Designing a nanobody against a Lysinibacillus group-specific protein

A lysine sits in the middle of a target helix, with an aspartate one turn before it and another lysine one turn after. This charged surface and a neighbouring loop formed the binding site on a group-specific protein from Lysinibacillus, of which the sequence below may be one domain.

Target: MLNIAIDEMKVEEIVREEAQKKVERAIIQHTLWDMNELSRQVCMSIPFIKDHFFYNEDFPKFKVGSKWLMPAQEAHDYVVKWLKRQSKQ

Starting nanobody: QVQLQESGGGSVQAGGSLRLSCVASGSIVSLITMDWYRQAPGKQRELVAGIFSYGGTFYGDFVKGRFTISRDNAKNTVYLQMDSLKPEDTAVYYCAADEYGIYEPFLDYWGHGTQVTVSS

Modelled complex:
Amino acid sequence: MLNIAIDEMKVEEIVREEAQKKVERAIIQHTLWDMNELSRQVCMSIPFIKDHFFYNEDFPKFKVGSKWLMPAQEAHDYVVKWLKRQSKQ
Amino acid sequence: QVQLQESGGGSVQAGGSLRLSCVASGSIVSLITMDWYRQAPGKQRELVAGIFSYGGTFYGDFVKGRFTISRDNAKNTVYLQMDSLKPEDTAVYYCAADEYGIYEPFLDYWGHGTQVTVSS
């Protein structure tokens, strides 16, 4: 009995942790980011972003009036891939 | 575990075309990119092209519009159309996949490679 209850609690904890990770990923999935939100989400300064990847042709961005907007999921995936390429995997 | 299998390699004369395919099988959870790399004897492996899960593409500088990467999500397959082939394109071409890990931040998968030979 007790050992069975302990095993069930461990399984429930693992499932709960996996669900929290999925929720955290969903929270970073805004529809669009402006430059300030991009900077916050990737933990990089705006000058760094502009100097290193923002103006690359393949970086997903739109100019609307005087403002740059990025599709959130695409920008996130781009930056993660860009970081992996910098680390010389 | 993800497995990648390349196909479509072979021999062709300079100026010819080849189409490489890479089929992904296994548990794919949160794919970032599927890529093509190549390695010629005595040279470092270099990026040829990549495609994001959302469809954005990128290419190595040497491609210069000659190659096109595309994806068929229904078949879990990525294609590399190679046109205007040159002898310097002779290499083993590898398919690779990057994804987000559940227990590790990133997971890398590699295929076995397919030989492309371009004769003058």
């Amino acid at each position: 009995m007790l050992n069975i209850a302990i095993d069930e609690m461990k399984v429930e904890e693992i499932v709960r942790e996996e669900a929290q990770k999925k929720v955290e990923r969903a929270i970073i999935q805004h529809t669009l980011w402006d430059m300030n939100e991009l900077s916050r989400q990737v933990c990089m300064s705006i000058p760094f972003i502009k100097d290193h990847f923002f103006y690359n042709e393949d970086f997903p961005k739109f100019k609307v009036g005087s403002k740059w907007l990025m599709p959130a999921q695409e920008a996130h995936d781009y930056v993660v891939k860009w970081l992996k390429r910098q680390s010389k995997q | 575990q993800v497995q990648l299998q390349e196909s479509g390699g072979g021999s062709v004369q300079a100026g010819g075309s080849l189409r490489l395919s890479c089929v992904a099988s296994g548990s794919i959870v949160s794919l970032i990119t599927m890529d093509w790399y190549r390695q010629a004897p005595g040279k470092q492996r270099e990026l040829v092209a990549g495609i994001f899960s959302y469809g954005g593409t990128f290419y190595g500088d040497f491609v210069k519009g000659r190659f096109t990467i595309s994806r068929d999500n229904a078949k879990n397959t990525v294609y590399l159309q190679m046109d205007s082939l040159k002898p310097e394109d002779t290499a083993v071409y590898y398919c690779a996949a990057d994804e987000y890990g559940i227990y590790e931040p990133f997971l890398d998968y590699w295929g076995h490679g397919t030989q492309v030979t371009v004769s003058s």

All structures and effects here came from a prediction model, and real binding may differ. Numbering runs sequentially along each chain and follows no antibody scheme.

At the start, the nanobody's T33, D35, F52 and D98 surrounded that central lysine, the target's K81. Each mutant was compared with the parent, the best design up to that point. All edits were to the nanobody.

Mutant 1. Y54R+Y100K+G101E changed CDR2 and CDR3. Y54 had rested against the target's E74, Y100 had hydrogen-bonded to H76 and D77, and G101 had no regular partner. The mutant ranked far lower and could not be placed reliably on the target. Positive charges near E74 and D77 look sensible, but they may not have made up for the lost aromatic rings.

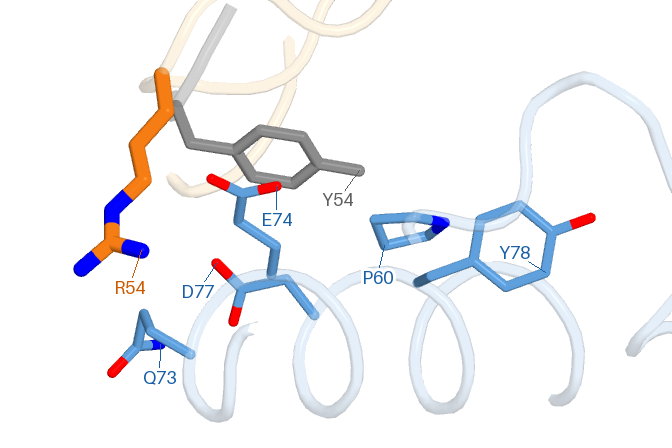
Y54R overlaid on the parent's pose near target E74 and Y78, with the old side chain gray, the new one orange and target residues blue. These views use one predicted model apiece and draw its polar contacts as dashes; the text follows the consensus of the predictions, so the two can differ.

Mutant 2. I32L+F106Y+D108E altered CDR1's I32, which lay against the target's D77, and CDR3's F106, which covered V80 and K84, and D108, which paired with K84. The rank was essentially unchanged, so the parent stayed. L32 spread onto V80 and K81, and E108 paired with K88 instead. However, Y106 only grazed K84, and Y100 lost its hydrogen bond to D77. Gains and losses may have cancelled.

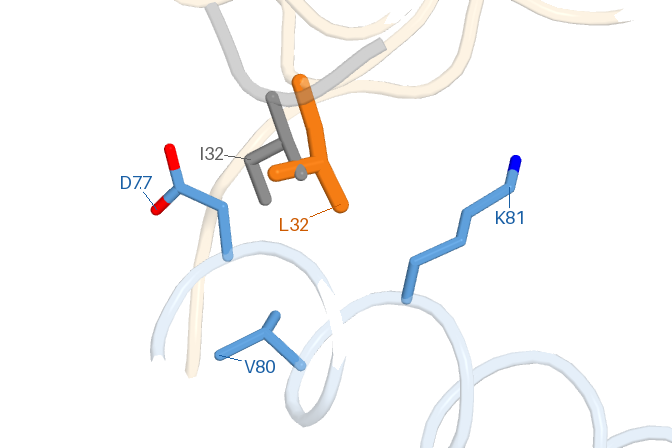
I32L beside target D77, V80 and K81.

Mutant 3. F52Y+D108E added a hydroxyl to the CDR2 ring lying on the target's D77, Y78 and K81, and lengthened the acid paired with K84. Predicted binding was about the same, and neither edit was kept. Y52 retained the ring's contacts, while E108 formed salt bridges with K84 and K88. The extra ion pair brought no evident benefit, perhaps because water competes for surface charges.

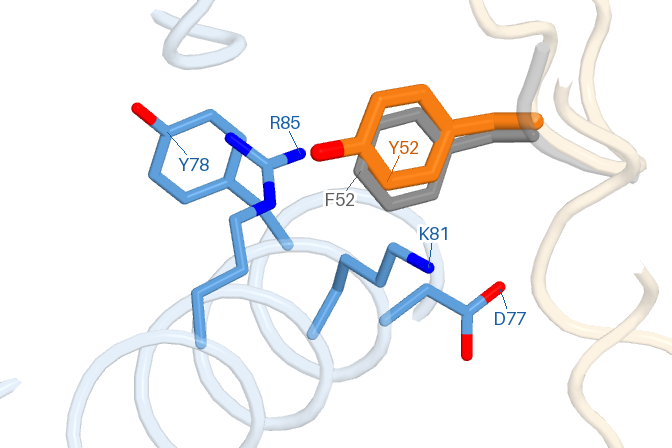
F52Y with target D77, Y78 and K81.

Mutant 4. In T57K+Y100R+F106W, CDR2's T57 had only brushed the target's D58, Y100 had bonded to H76 and D77, and F106 had covered V80 and K84. This mutant was predicted to bind more tightly and became the parent. The pose shifted, and R100 lay along Q73 and formed a salt bridge with D77. K57 remained peripheral, W106 found no consistent partner, and the salt bridges from D98 and D108 to K84 disappeared. Arginine's flat, charged tip suits a carboxylate, which offers a plausible explanation, although its effect was not isolated.

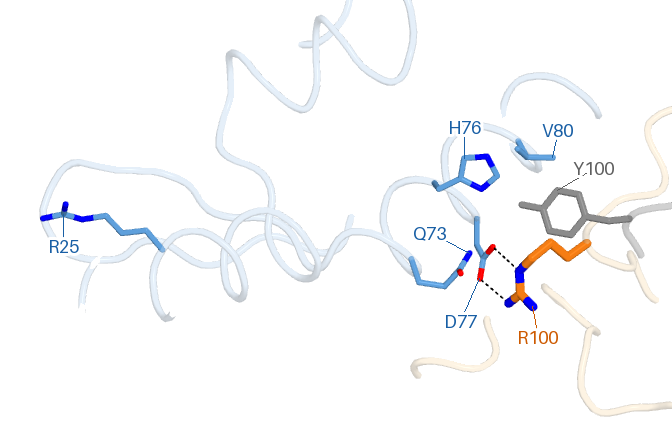
Y100R near target Q73, H76 and D77.

Mutant 5. F58Y+R100Y+Y103R edited CDR2's F58, which leaned on the target's R85, along with R100, paired with D77, and CDR3's Y103, which touched V80. The combination was expected to hurt badly. In a shifted pose, Y58 still met R85, but neither Y100 nor R103 held a steady contact. The salt bridges to K84 returned, yet apparently could not offset the losses at D77 and elsewhere.

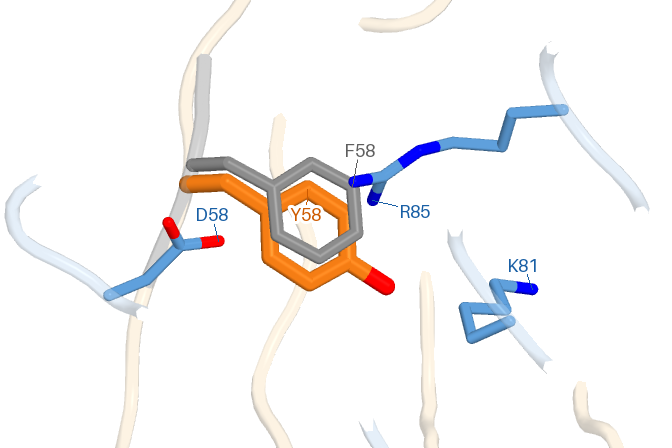
F58Y with target D58, K81 and R85.

Mutant 6. D35Q+Y54K+Y103Q replaced the CDR1 acid paired with the target's K81, and the tyrosines at 54 and 103. In this parent, Y54 hydrogen-bonded to the backbone of D58 and lay against P60 and E74, while Y103 touched V80. Predicted binding diminished sharply, and no dependable pose emerged. Removing a central charge pair together with aromatic packing probably cost too much.

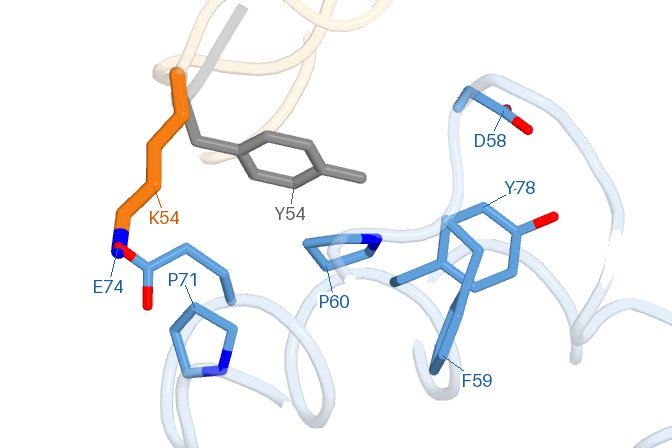
Y54K overlaid on the parent's pose near target D58, P60 and E74.

Mutant 7. I32H+G56H+D108W put rings in place of I32, which rested on the target's D77, CDR2's G56, which skimmed D58, and D108, now paired with K88. It ranked much lower, with its placement left uncertain. Tryptophan cannot form the salt bridge, and histidine may have crowded a spot where glycine fitted.

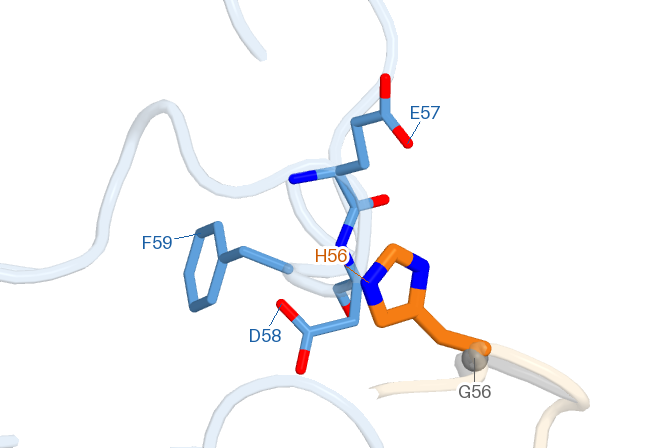
G56H overlaid on the parent's pose beside target E57, D58 and F59.

Mutant 8. K57R+R100H exchanged the lysine at the fringe of the target's D58 and the arginine on Q73 and D77. The mutant was predicted to bind far more weakly, and the model settled on no clear pose. Since K57R was conservative and peripheral, R100H was the likelier cause. Histidine is shorter and mostly uncharged at neutral pH, making it a poor substitute opposite D77.

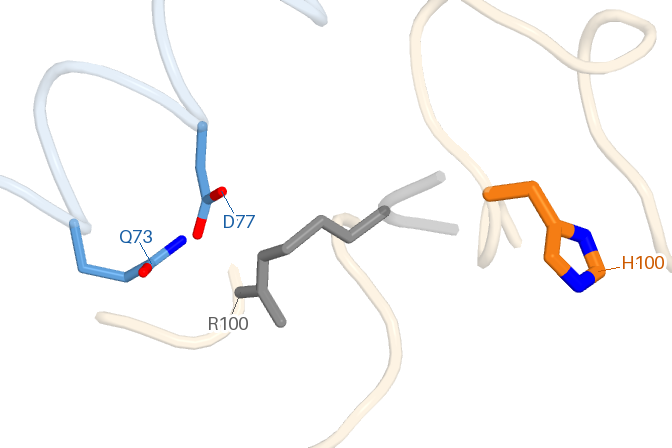
R100H with target Q73 and D77.

Mutant 9. T33V+D98Q+Y103T changed CDR1's T33, hydrogen-bonded to the target's K81, CDR3's D98, salt-bridged to the same lysine, and Y103, on V80. The rank hardly moved, and the parent was retained. V33 still packed against K81, Q98 hydrogen-bonded to it, and T103 lost touch with the target. A shift in pose brought the nanobody's L47 onto R85, F58 onto K81 and W106 onto D77. This packing may have compensated, with D35 still there to balance K81's charge.

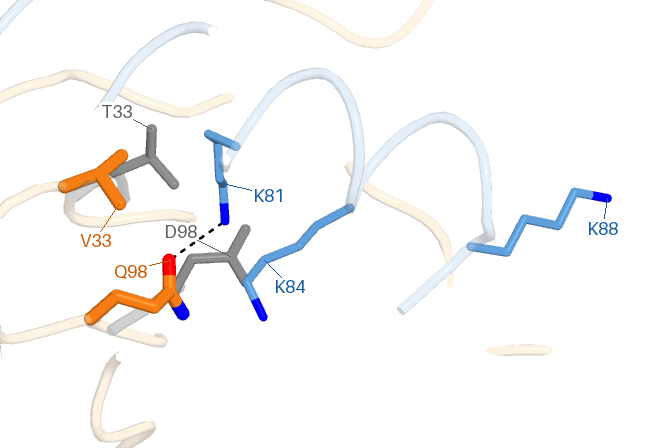
D98Q and T33V near target K81, K84 and K88.

Mutant 10. V29S+E99Q+D108E involved CDR1's V29, which had no regular contact, CDR3's E99, which barely reached the target's K84, and D108, paired with K88. The edits were predicted to boost binding and were carried forward. S29 and Q99 made no steady contacts, and E108 kept the K88 salt bridge. W106 gained packing on V80 and K84, and F58 on K81, although D98 stopped packing on K81. Better seating of the rings may explain the gain. D108E had brought no improvement in mutants 2 and 3, so it could not simply be credited.

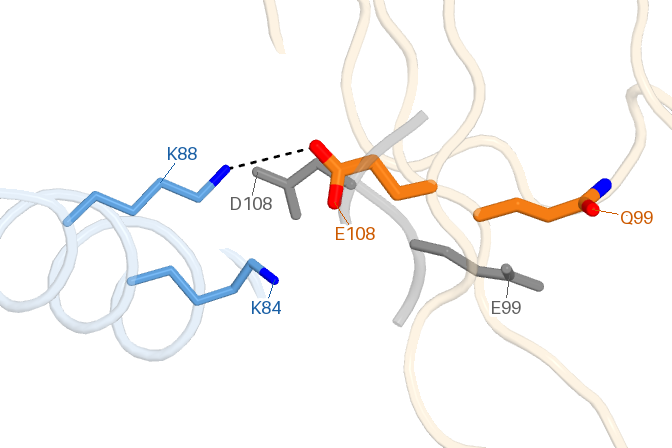
D108E and E99Q with target K84 and K88.

Mutant 11. I32L+Y54F+F58V reshaped I32, on the target's D77, Y54, on D58, P60 and E74, and F58, on K81 and R85. The rank fell steeply, and no trustworthy pose was found. I32L had been tolerated in mutant 2, which pointed toward CDR2. Phenylalanine lacks the hydroxyl that could bond to D58's backbone, and valine offers little surface to long basic side chains.

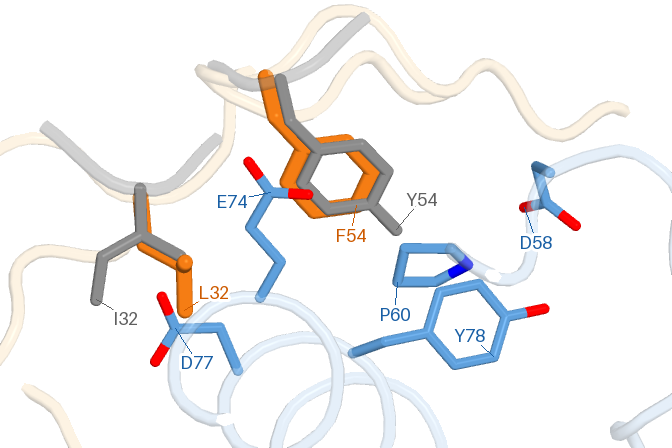
Y54F and I32L near target D58, P60, E74 and D77.

Mutant 12. F52Y+R100Y+W106Y placed tyrosines where F52 met the target's Y78 and K81, R100 paired with D77, and W106 spanned D77, V80, K81 and K84. Much weaker binding was predicted. Y52 preserved its contacts, but Y100 packed only on H76, and Y106 only on V80 and K84. As in mutant 5, giving up the D77 salt bridge was a likely cost, here perhaps compounded by the smaller ring at 106.

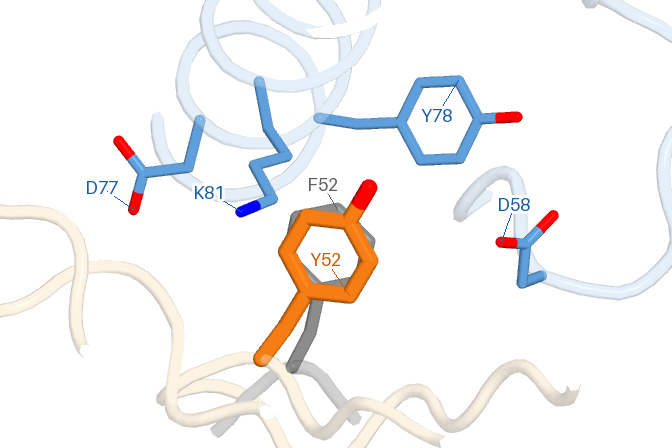
F52Y beside target Y78 and K81.

Mutant 13. I28T+M34I changed CDR1 residues that had no consistent contact with the target. The pair was expected to help, and this mutant became the parent. Neither T28 nor I34 engaged the target, so the contacts did not explain the gain. An effect on the shape of CDR1 was one possibility.

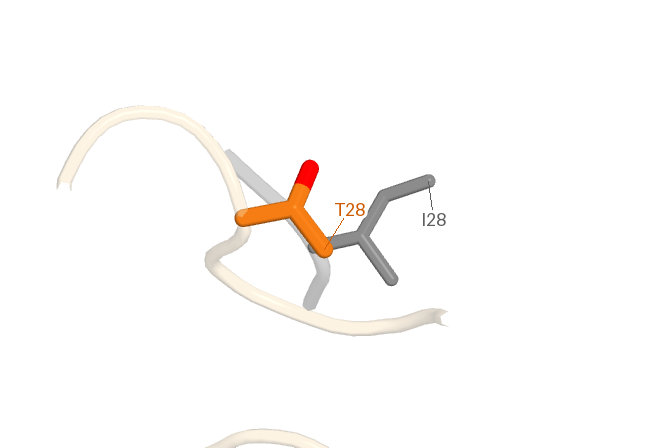
I28T, with no target residue close enough to be drawn.

Mutant 14. I32L+F52N+G56T edited I32, against the target's D77, F52, against Y78 and K81, and G56, at the edge of D58. It ranked far below the parent and had no well-defined pose. Small, polar asparagine probably could not replace a ring lying on Y78 and the hydrocarbon stem of K81. Threonine may also have strained the loop at the former glycine.

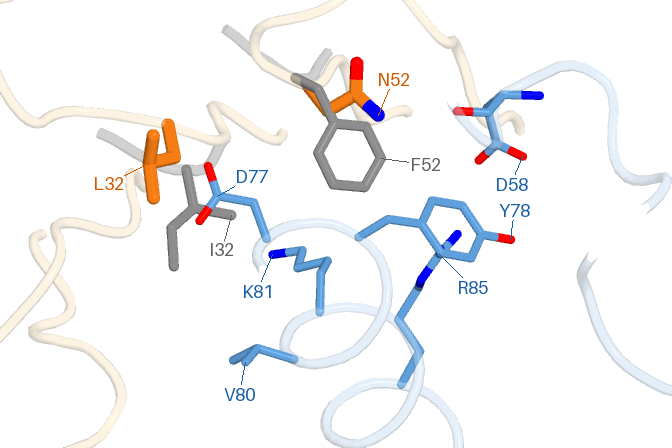
F52N and I32L overlaid on the parent's pose near target D77, Y78 and K81.

Mutant 15. F52M+Y54L+F58R exchanged the CDR2 rings that touched the target's Y78 and K81, its D58, P60 and E74, and its R85, respectively. Predicted binding diminished greatly, and the complex could not be modelled with confidence. Methionine and leucine are hydrophobic but lack flat faces, and the new arginine may have been repelled by R85.

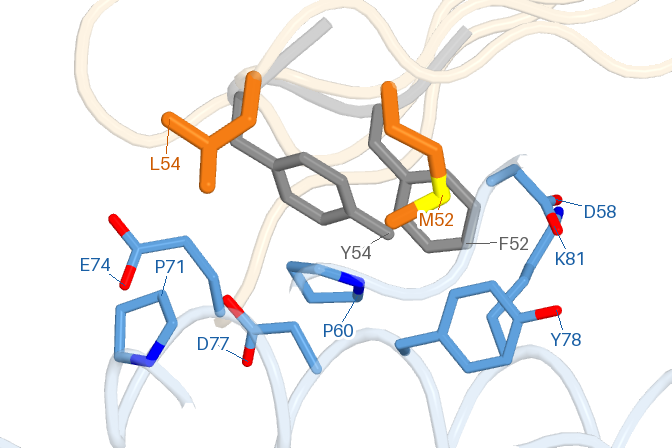
Y54L and F52M with target P60, E74, Y78 and K81.

Mutant 16. Y54R+P105V replaced Y54, which spanned the target's D58, P60 and E74, and CDR3's P105, which just reached V80. This mutant ranked much lower. R54 packed on E74 without forming a salt bridge and lost D58 and P60, while V105 made no steady contact. Despite extra packing by L47 and W106, E108's salt bridge and D98's packing with K84 were lost. Losing the tyrosine's hold on the target loop was a likely cause, though removing proline may also have loosened CDR3.

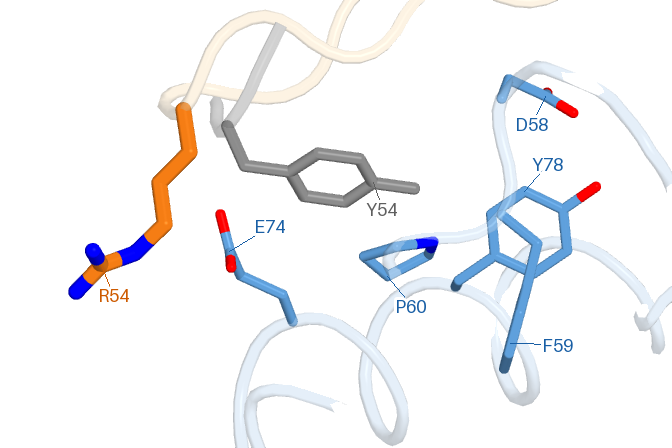
Y54R near target D58, P60 and E74.

Mutant 13 was the best design overall, carrying I28T+V29S+M34I+T57K+E99Q+Y100R+F106W+D108E. It ranked far higher than the start, with a moderately confident predicted interface.

Final nanobody: QVQLQESGGGSVQAGGSLRLSCVASGSTSSLITIDWYRQAPGKQRELVAGIFSYGGKFYGDFVKGRFTISRDNAKNTVYLQMDSLKPEDTAVYYCAADQRGIYEPWLEYWGHGTQVTVSS

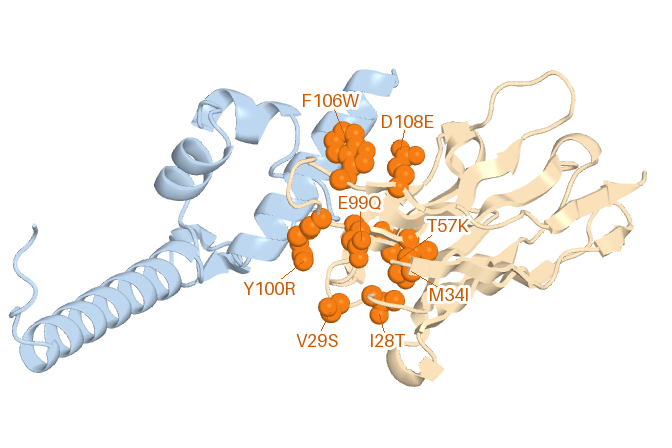
The final complex, with the target pale blue, the nanobody pale orange and side chains that differ from the start shown as orange spheres.

The predictions favored a binder that matched the helix's charges: arginine at 100 for the target's D77, aspartate at 35 for K81, and acids at 98 and 108 facing K81, K84 and K88. Around these they favored I32 against D77, T33 against K81, and aromatic rings at 52 for Y78 and K81, at 58 for R85, and at 106 for V80 and K84. Tyrosine at 54 linked the target's D58 and P60 to E74. Positions 33, 98 and 103 tolerated change when edited together.

The predictions argued against replacing Y54, R100 or G56, or removing the rings at 52 and 58. Each of these changes came with other edits, so individual costs remained uncertain. A nearby opposite charge was not reason enough to give up a well-seated ring.